# Fitting a minibinder to a sigma-70 region 4 protein

A small patch of greasy side chains, ringed by polar and charged ones, poses an awkward chemical problem. A binder has to cover the patch while leaving the groups around it with either water or a suitable partner. The site here was of this kind, with valine, isoleucine and tyrosine set among amides and charges on the helices of an RNA polymerase sigma-70 region 4 domain-containing protein from Bacteroidota.

The target sequence: MNGNHNELEAFRKNPNHVVSGIYQTCRPKFIGWGKDATRISVHDLADIFQNAVIIMVLNLESGRLSELIGTLCTYLFGIGKNLVQAFRRKQGRIGLPGDEAFPLTRETDAGIEDAMITAETDAQLWSKVDALGEPGRSLIILTYKEGLNSQEIAEVMGYSSPEVVRQLRKRCLDKIRKS

The starting minibinder, 94 residues long: MTELQKFAIEVYEEIKEQLKENPDILEAIRLLGRVQAVRFRLEARKEAAESSDSEESEEEVKQFDEMIELMEEAKEALIKAIEENAEEEEEEEE

This is the structural model for those sequences.
């Protein structure tokens, strides 16, 4: 059972309050994590978090984020971790949803993920993701839009190990390639 | 001037006007999303121009840098507004 019903409903009823709460509670957690996990400055981590919030708001308002497996903060951490990776590759270049389709994760097959992040196929790719149905759709969304690693996905989706998640994800990516 | 550069100027001017209306936190985030989308596209076009060895590409890089600076200015103003709004919400709760 996910918690997205309550947080998504709260956003619909009082979006400014929900977003303000994100800055009050989630932002310090993200910056603290980033200071411990990376060499990125606090200033740049704050900018990365800000871009993650923009992506979240755009996805909530467009309907692209209509289901939430974890909390909004978990969702933001997923986005933020992928933006950290993009930042390190691009020396401070920070993408927005329209310009960055699929951030890379360290736990996935880099060759397959690179093929999926070509900008020219982003809209077609997400249509194919939607066509997967469950659980494949949620698995790809958690990986690439929410940025969860395989351990986090296993916990959220109730799989026994991150290896099961990797195997399932590989099958989903293979299906997307063939279609 | 390219269409992207014209659009960047239009976005910059719109942001300056919208900030006079004291946008709430969500409105400021939406505006910032527009700014960042334009900035990212400018950066991509600048990178493409830098890959060229033509004299015309050097002028394009300068023009893209100028537009990127406008986007940074708008970003800083919007982040300040976002932070002020988040602080006001915190102070009003007991």
């Amino acid at each position: 059972m996910n918690g997205n019903h309550n947080e998504l409903e709260a956003f619909r009823k009082n979006p400014n309050h929900v977003v303000s709460g994100i800055y009050q509670t989630c932002r310090p957690k993200f910056i603290g994590w980033g200071k411990d996990a990376t060499r990125i400055s606090v200033h740049d981590l704050a900018d990365i978090f800000q871009n993650a919030v923009i992506i979240m708001v755009l996805n909530l308002e467009s309907g692209r984020l209509s289901e939430l497996i974890g909390t909004l903060c978990t969702y933001l951490f997923g986005i933020g971790k992928n933006l950290v990776q993009a930042f390190r590759r691009k020396q401070g270049r920070i993408g927005l949803p329209g310009d960055e389709a699929f951030p890379l994760t360290r736990e996935t097959d880099a060759g397959i993920e690179d093929a999926m992040i070509t900008a020219e196929t982003d809209a077609q790719l997400w249509s194919k993701v939607d066509a997967l149905g469950e659980p494949g759709r949620s698995l790809i969304i958690l990986t690439y839009k929410e940025g969860l690693n395989s351990q986090e996905i296993a916990e959220v989706m109730g799989y026994s190990s991150p290896e099961v998640v990797r195997q399932l994800r590989k099958r989903c990516l293979d299906k997307i390639r063939k279609s | 001037m390219t269409e992207l550069q014209k659009f960047a100027i239009e976005v910059y001017e719109e942001i300056k006007e919208q900030l006079k209306e004291n946008p709430d936190i969500l409105e400021a985030i939406r505006l910032l999303g527009r700014v960042q989308a334009v900035r990212f596209r400018l950066e991509a076009r600048k990178e493409a121009a830098e890959s060229s060895d033509s004299e015309e590409s050097e002028e394009e890089v300068k023009q893209f840098d100028e537009m990127i600076e406008l986007m940074e200015e708008a970003k800083e103003a919007l982040i300040k507004a976002i932070e002020e709004n988040a602080e006001e919400e915190e102070e009003e709760e007991e």

The binder met the target mainly through its second and third helices. At each step, a script made one or two swaps in the best design so far. All the structures and binding effects described here were predicted by computer, and none was measured in a laboratory.

## 1. A44W

Against the target, the A44W variant was predicted to perform on par with the starting design. The binder's A44, in helix 2, had no lasting contact with the target. Tryptophan reached the target's W126, and the binder shifted so that its F40 lay against target residues W126, I141 and K145. The added contacts brought no clear benefit, and the swap was dropped.

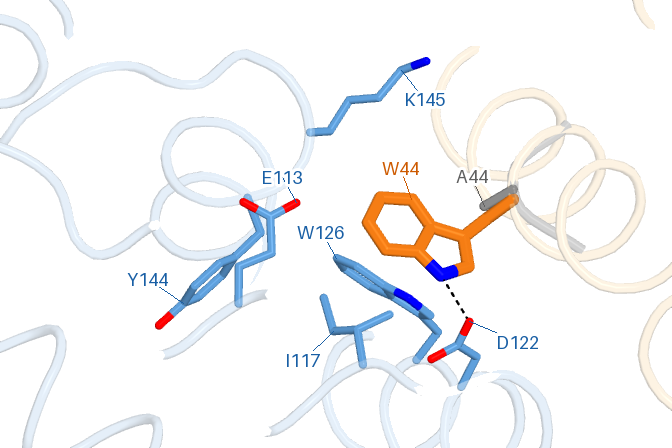
A44W near target residues W126, Y144 and K145, with the old binder laid onto the new pose, the old side chain in gray, the new one in orange and the target's residues in blue. Here and below, any dashes link polar atoms that lie close in one sampled model; the description keeps to bonds found in a majority of the models.

## 2. A37Y

A37Y in the binder was expected to leave affinity for the target about the same. This helix 2 alanine also lacked a steady partner. The binder moved, but the much larger tyrosine only grazed the target's M116, probably burying too little surface to matter. The starting design stayed.

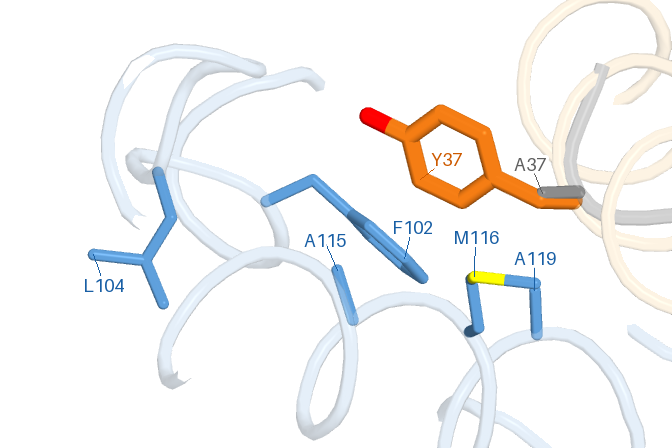
A37Y near target residues F102, L104 and M116, with the old binder laid onto the new pose.

## 3. R30P+L32W

The binder was altered by R30P+L32W, and its modelled grip on the target loosened sharply. In helix 2, R30 had formed a salt bridge with the target's E61, while L32 had rested against the target's Q50 and I54. The variant could not be placed reliably, so its contacts were unknown. Proline removes the charge and tends to disrupt helices, and tryptophan may have been too bulky. Either could have been responsible, and neither was kept.

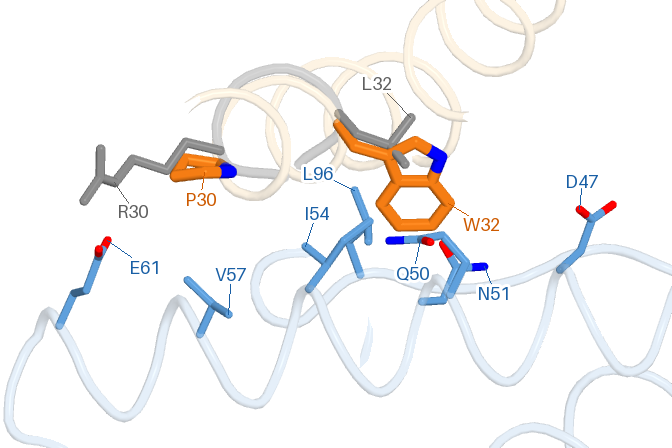
R30P+L32W laid onto the earlier design's pose, near target residues Q50, I54 and E61.

## 4. R30D

The R30D swap was predicted to leave this binder far less able to bind the target. Again, no dependable bound arrangement emerged. Aspartate put a short, negative side chain where arginine had paired with the target's E61, plausibly turning attraction into repulsion. This swap came alone, so it showed that position 30 was sensitive in itself. Arginine stayed.

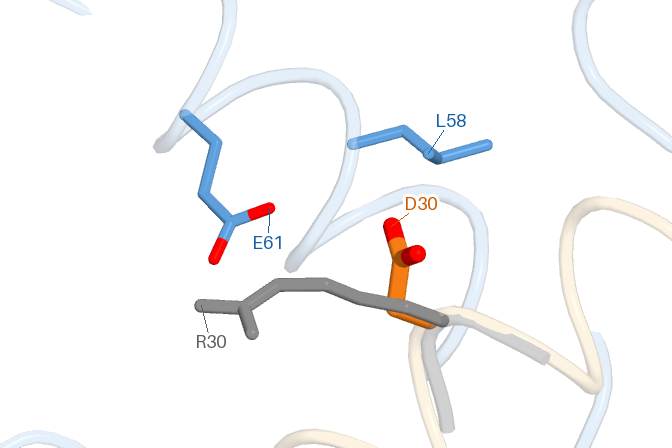
R30D laid onto the earlier design's pose, near target residues L58 and E61.

## 5. L32I+I82M

For the L32I+I82M variant, computed binding to the target deteriorated badly. As the binder shifted, isoleucine at 32 held on to the target's I54 but lost Q50. In helix 3, methionine at 82 met the target's Y23, as isoleucine had. Both swaps preserved hydrophobic character, which suggested a problem of shape, though it was unclear at which position. The pair was discarded.

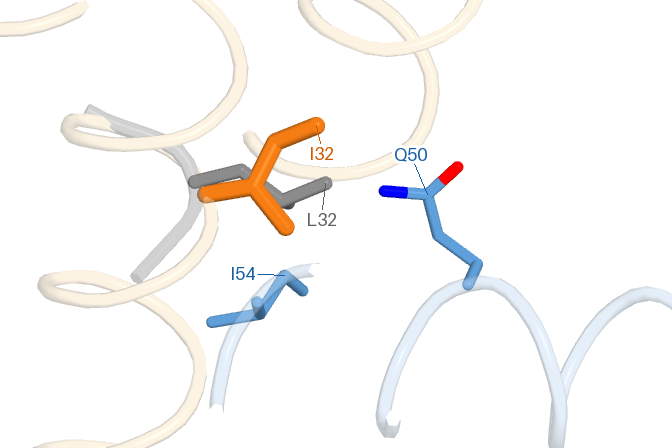
L32I beside target residues Q50 and I54, with the old binder laid onto the new pose.

## 6. I25L+R45A

Against the target, the I25L+R45A variant was predicted to perform better than the starting design. At the start of helix 2, I25 had leaned on the target's N16, V19 and S20. Leucine stayed against V19 and S20 and made a backbone hydrogen bond to N16. The binder resettled, bringing its I29 onto the target's Y23, while its D24 stopped packing against N16.

Position 45, further along helix 2, had no steady contact before or after. Leucine, which branches further from the backbone than isoleucine, was therefore the likelier contributor, but it was never tried alone. Both swaps were carried forward in the best design so far.

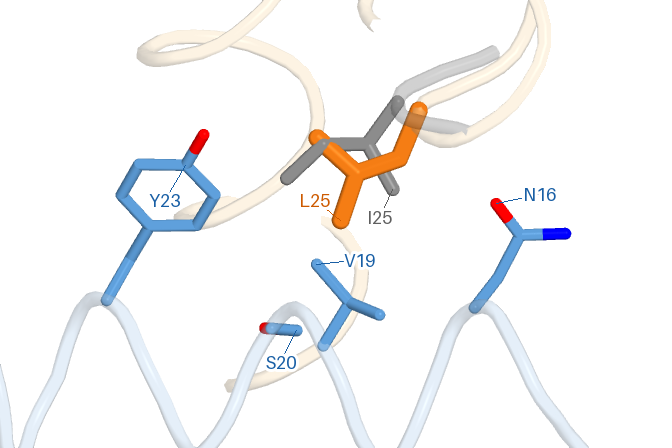
I25L among target residues N16, V19, S20 and Y23.

## 7. E83L

E83L in the binder was expected to leave affinity essentially intact. The glutamate in helix 3 had only brushed the target's R27. Leucine lay against both Y23 and R27, and the binder's D24 regained its packing with the target's N16. The extra nonpolar contact may simply have offset the loss of a negative charge near arginine. The swap was not adopted.

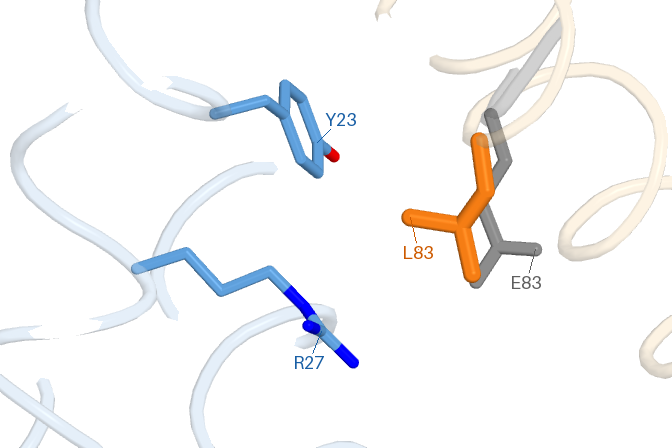
E83L beside target residues Y23 and R27.

## 8. D24E+R39Q

The binder was altered by D24E+R39Q, which greatly loosened its predicted grip. In the loop before helix 2, residue 24 hydrogen-bonded to the target's N16 as either aspartate or glutamate. Residue 39, within that helix, had no steady partner in either form.

The differences appeared elsewhere as the binder moved: its A86 gained a backbone hydrogen bond to the target's Q24, and its K75 lost a salt bridge to the target's D47. That loss may have mattered, but contacts at the swapped positions did not explain the result. Both swaps were dropped.

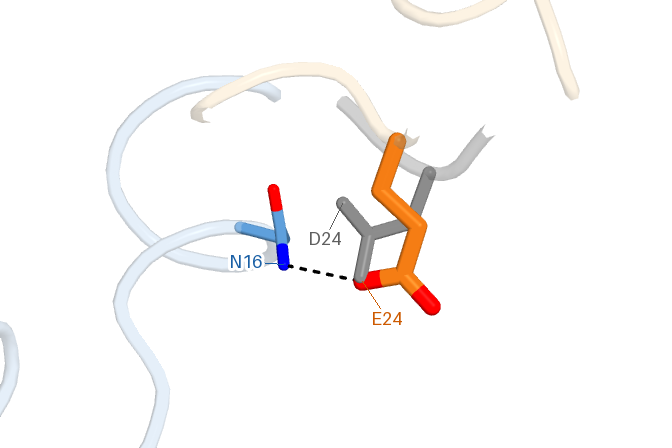
D24E beside target residue N16.

## 9. S52D+I82L

The S52D+I82L pair was predicted to leave this binder less able to bind the target. Loop residue 52 made no lasting contact either way. Leucine at 82 still met the target's Y23, and a shift brought the binder's L26 against the target's F11. These contacts offered no obvious cause. Together with step 5, the result hinted that isoleucine suited Y23 better, although both tests included a second swap. The design from step 6 remained.

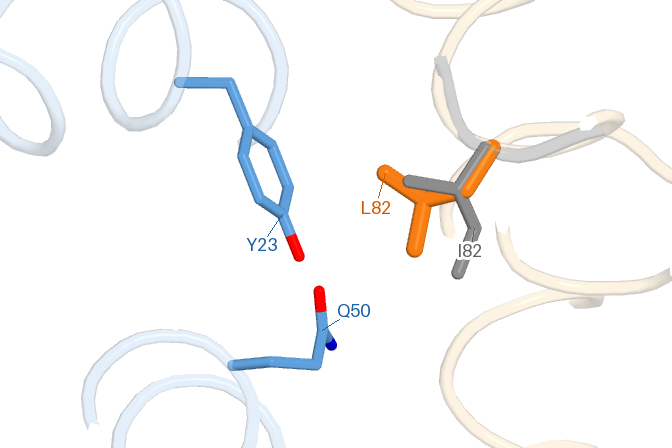
I82L near target residues Y23 and Q50, with the old binder laid onto the new pose.

## 10. L32Q+E60S

For the L32Q+E60S variant, modelled binding deteriorated steeply. Glutamine at 32 kept leucine's contacts with the target's Q50 and I54 and added a hydrogen bond to Q50. Residue 60, in helix 3, had no steady contact before or after, and the binder's E93 lost touch with the target's H17. Placing an amide against I54 may have cost more in shed water than the hydrogen bond repaid, though serine could also have weakened helix 3. Neither swap was kept.

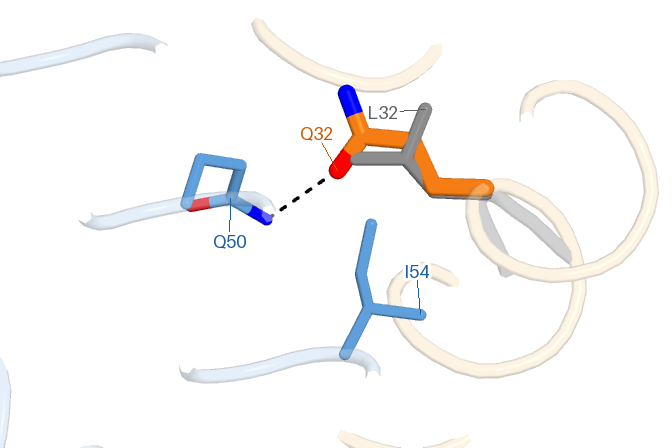
L32Q beside target residues Q50 and I54, with the old binder laid onto the new pose.

## 11. L26Y

Against the target, the L26Y variant was predicted to perform far worse than the best design so far. L26, in helix 2, had nestled against the target's P15 and V57, with a backbone hydrogen bond to N16. Tyrosine kept that bond and P15, pressed against F11 and N16, and hydrogen-bonded to E61, but it gave up V57.

The binder also shifted, and its helix 3 residues K75, E90 and E93 lost their respective target partners D47, Q24 and H17. The larger ring seemed to win local contacts by levering the rest of the interface out of place. Leucine stayed.

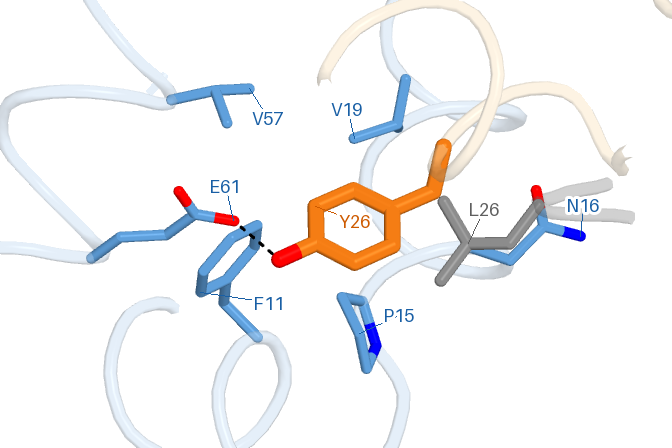
L26Y among target residues F11, P15, N16, V57 and E61.

## 12. L25E

L25E in the binder was expected to lower affinity severely. Leucine had covered the target's V19 and S20 and made a backbone hydrogen bond to N16, whereas the glutamate variant had no trustworthy placement. Burying a charge against valine was probably too costly, and the swap was rejected.

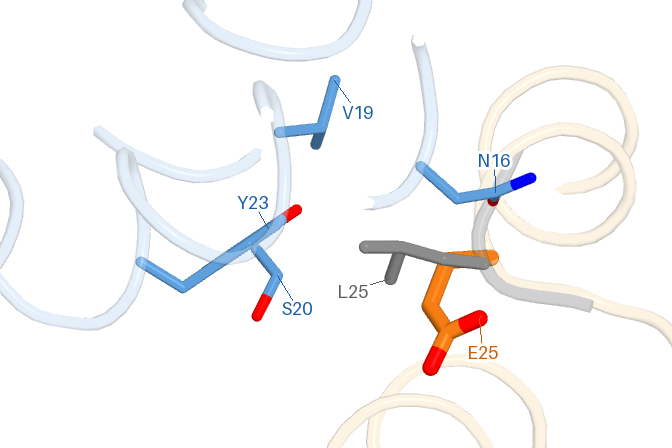
L25E laid onto the earlier design's pose, near target residues N16, V19, S20 and Y23.

## 13. A86I

The binder was altered by A86I, and its computed grip tightened. In helix 3, A86 had touched the target's Y23 and made a backbone hydrogen bond to S20. Isoleucine lost that bond but stayed on Y23, where its larger nonpolar surface probably covered the ring better. Elsewhere, the binder's L25 gained packing against the target's N16, and its E83 formed a salt bridge with the target's R27. A86I joined I25L+R45A in the best design so far.

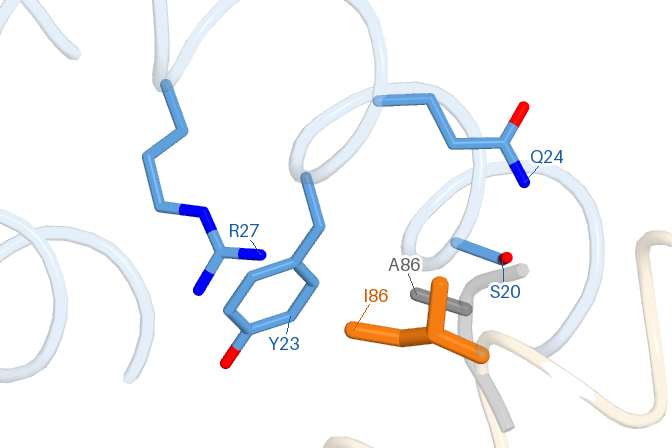
A86I among target residues S20, Y23, Q24 and R27.

## 14. R30K+E90A

The R30K+E90A pair was predicted to leave this binder about as able to bind the target as before. Lysine preserved arginine's packing and salt bridge with the target's E61, consistent with positive charge being the main need at 30. In helix 3, E90 had rested on the target's Q24, which alanine scarcely reached.

The binder's I29 picked up the target's V53, while its L25 lost the backbone bond to N16 and its L26 lost contact with V19. With no net gain, the pair was left out.

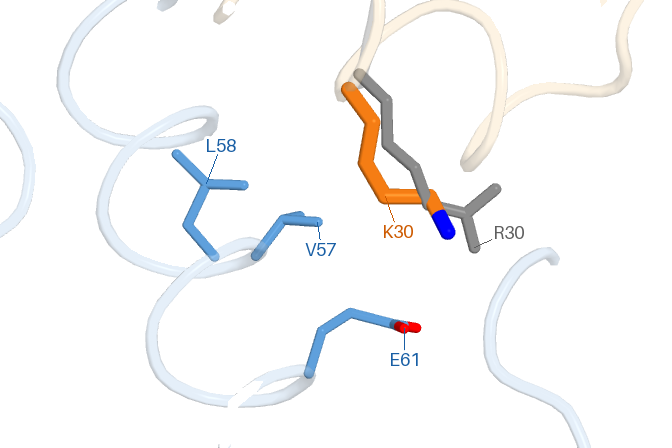
R30K near target residues V57, L58 and E61.

## 15. L32I+E90D

For the L32I+E90D variant, predicted binding deteriorated greatly. The binder shifted, with isoleucine at 32 still touching the target's Q50 and I54 and the shorter aspartate at 90 only skimming Q24. Weakening that Q24 contact had been tolerated in step 14, while L32I had also featured in the large drop at step 5. Suspicion thus fell on isoleucine's shape, although L32I was never isolated. Neither swap was kept.

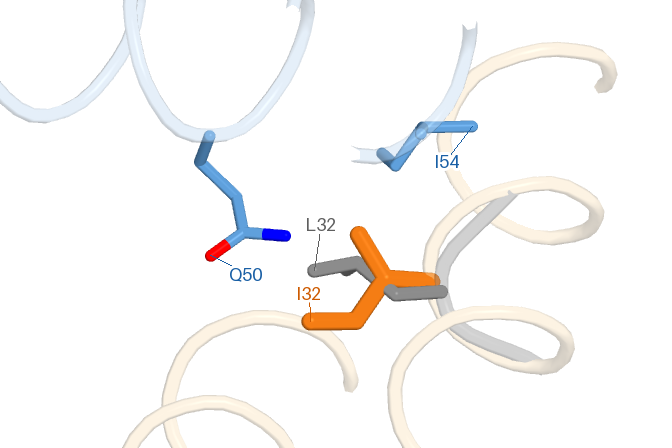
L32I beside target residues Q50 and I54.

## What this target wants

The best design overall came from step 13 and carried I25L+R45A+A86I. It was predicted to bind far better than the start, with a confidently modelled interface.

Its sequence: MTELQKFAIEVYEEIKEQLKENPDLLEAIRLLGRVQAVRFRLEAAKEAAESSDSEESEEEVKQFDEMIELMEEAKEALIKAIEENIEEEEEEEE

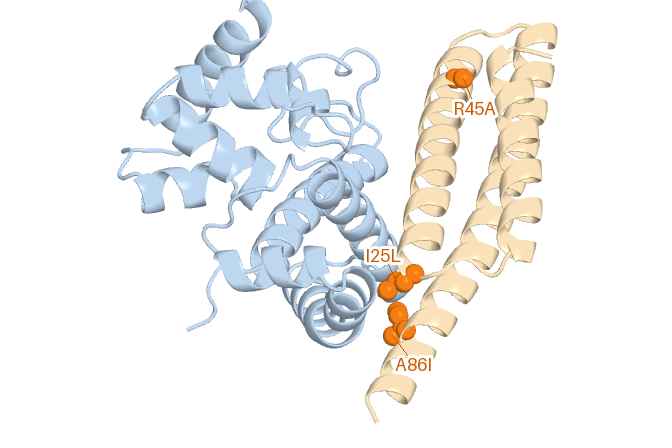
The final complex, with the target in pale blue, the binder in pale orange and the side chains that differ from the start as orange spheres.

The predictions favored a hydrophobic core of closely fitted shapes. On binder helix 2, L25 and L26 covered the target's surface around N16 and V19 and made backbone hydrogen bonds to N16. I29 spanned the target's Y23, I54 and V57, and L32 met Q50 and I54. On helix 3, isoleucines at 82 and 86 lay against the target's Y23.

Around that core, they favored complementary charges: positive at binder positions 30 and 75, facing the target's E61 and D47, and negative at 83, facing R27, although leucine was tolerated there. The binder's Q36 and E93, never swapped, hydrogen-bonded to the target's N51 and H17.

They argued against acidic side chains at 25 or 30, a bulky ring at 26 and, less directly, replacing L32 or I82 even with close relatives. Aromatics at 37 or 44 added nothing clear, and new contacts alone were a poor guide to better predicted binding.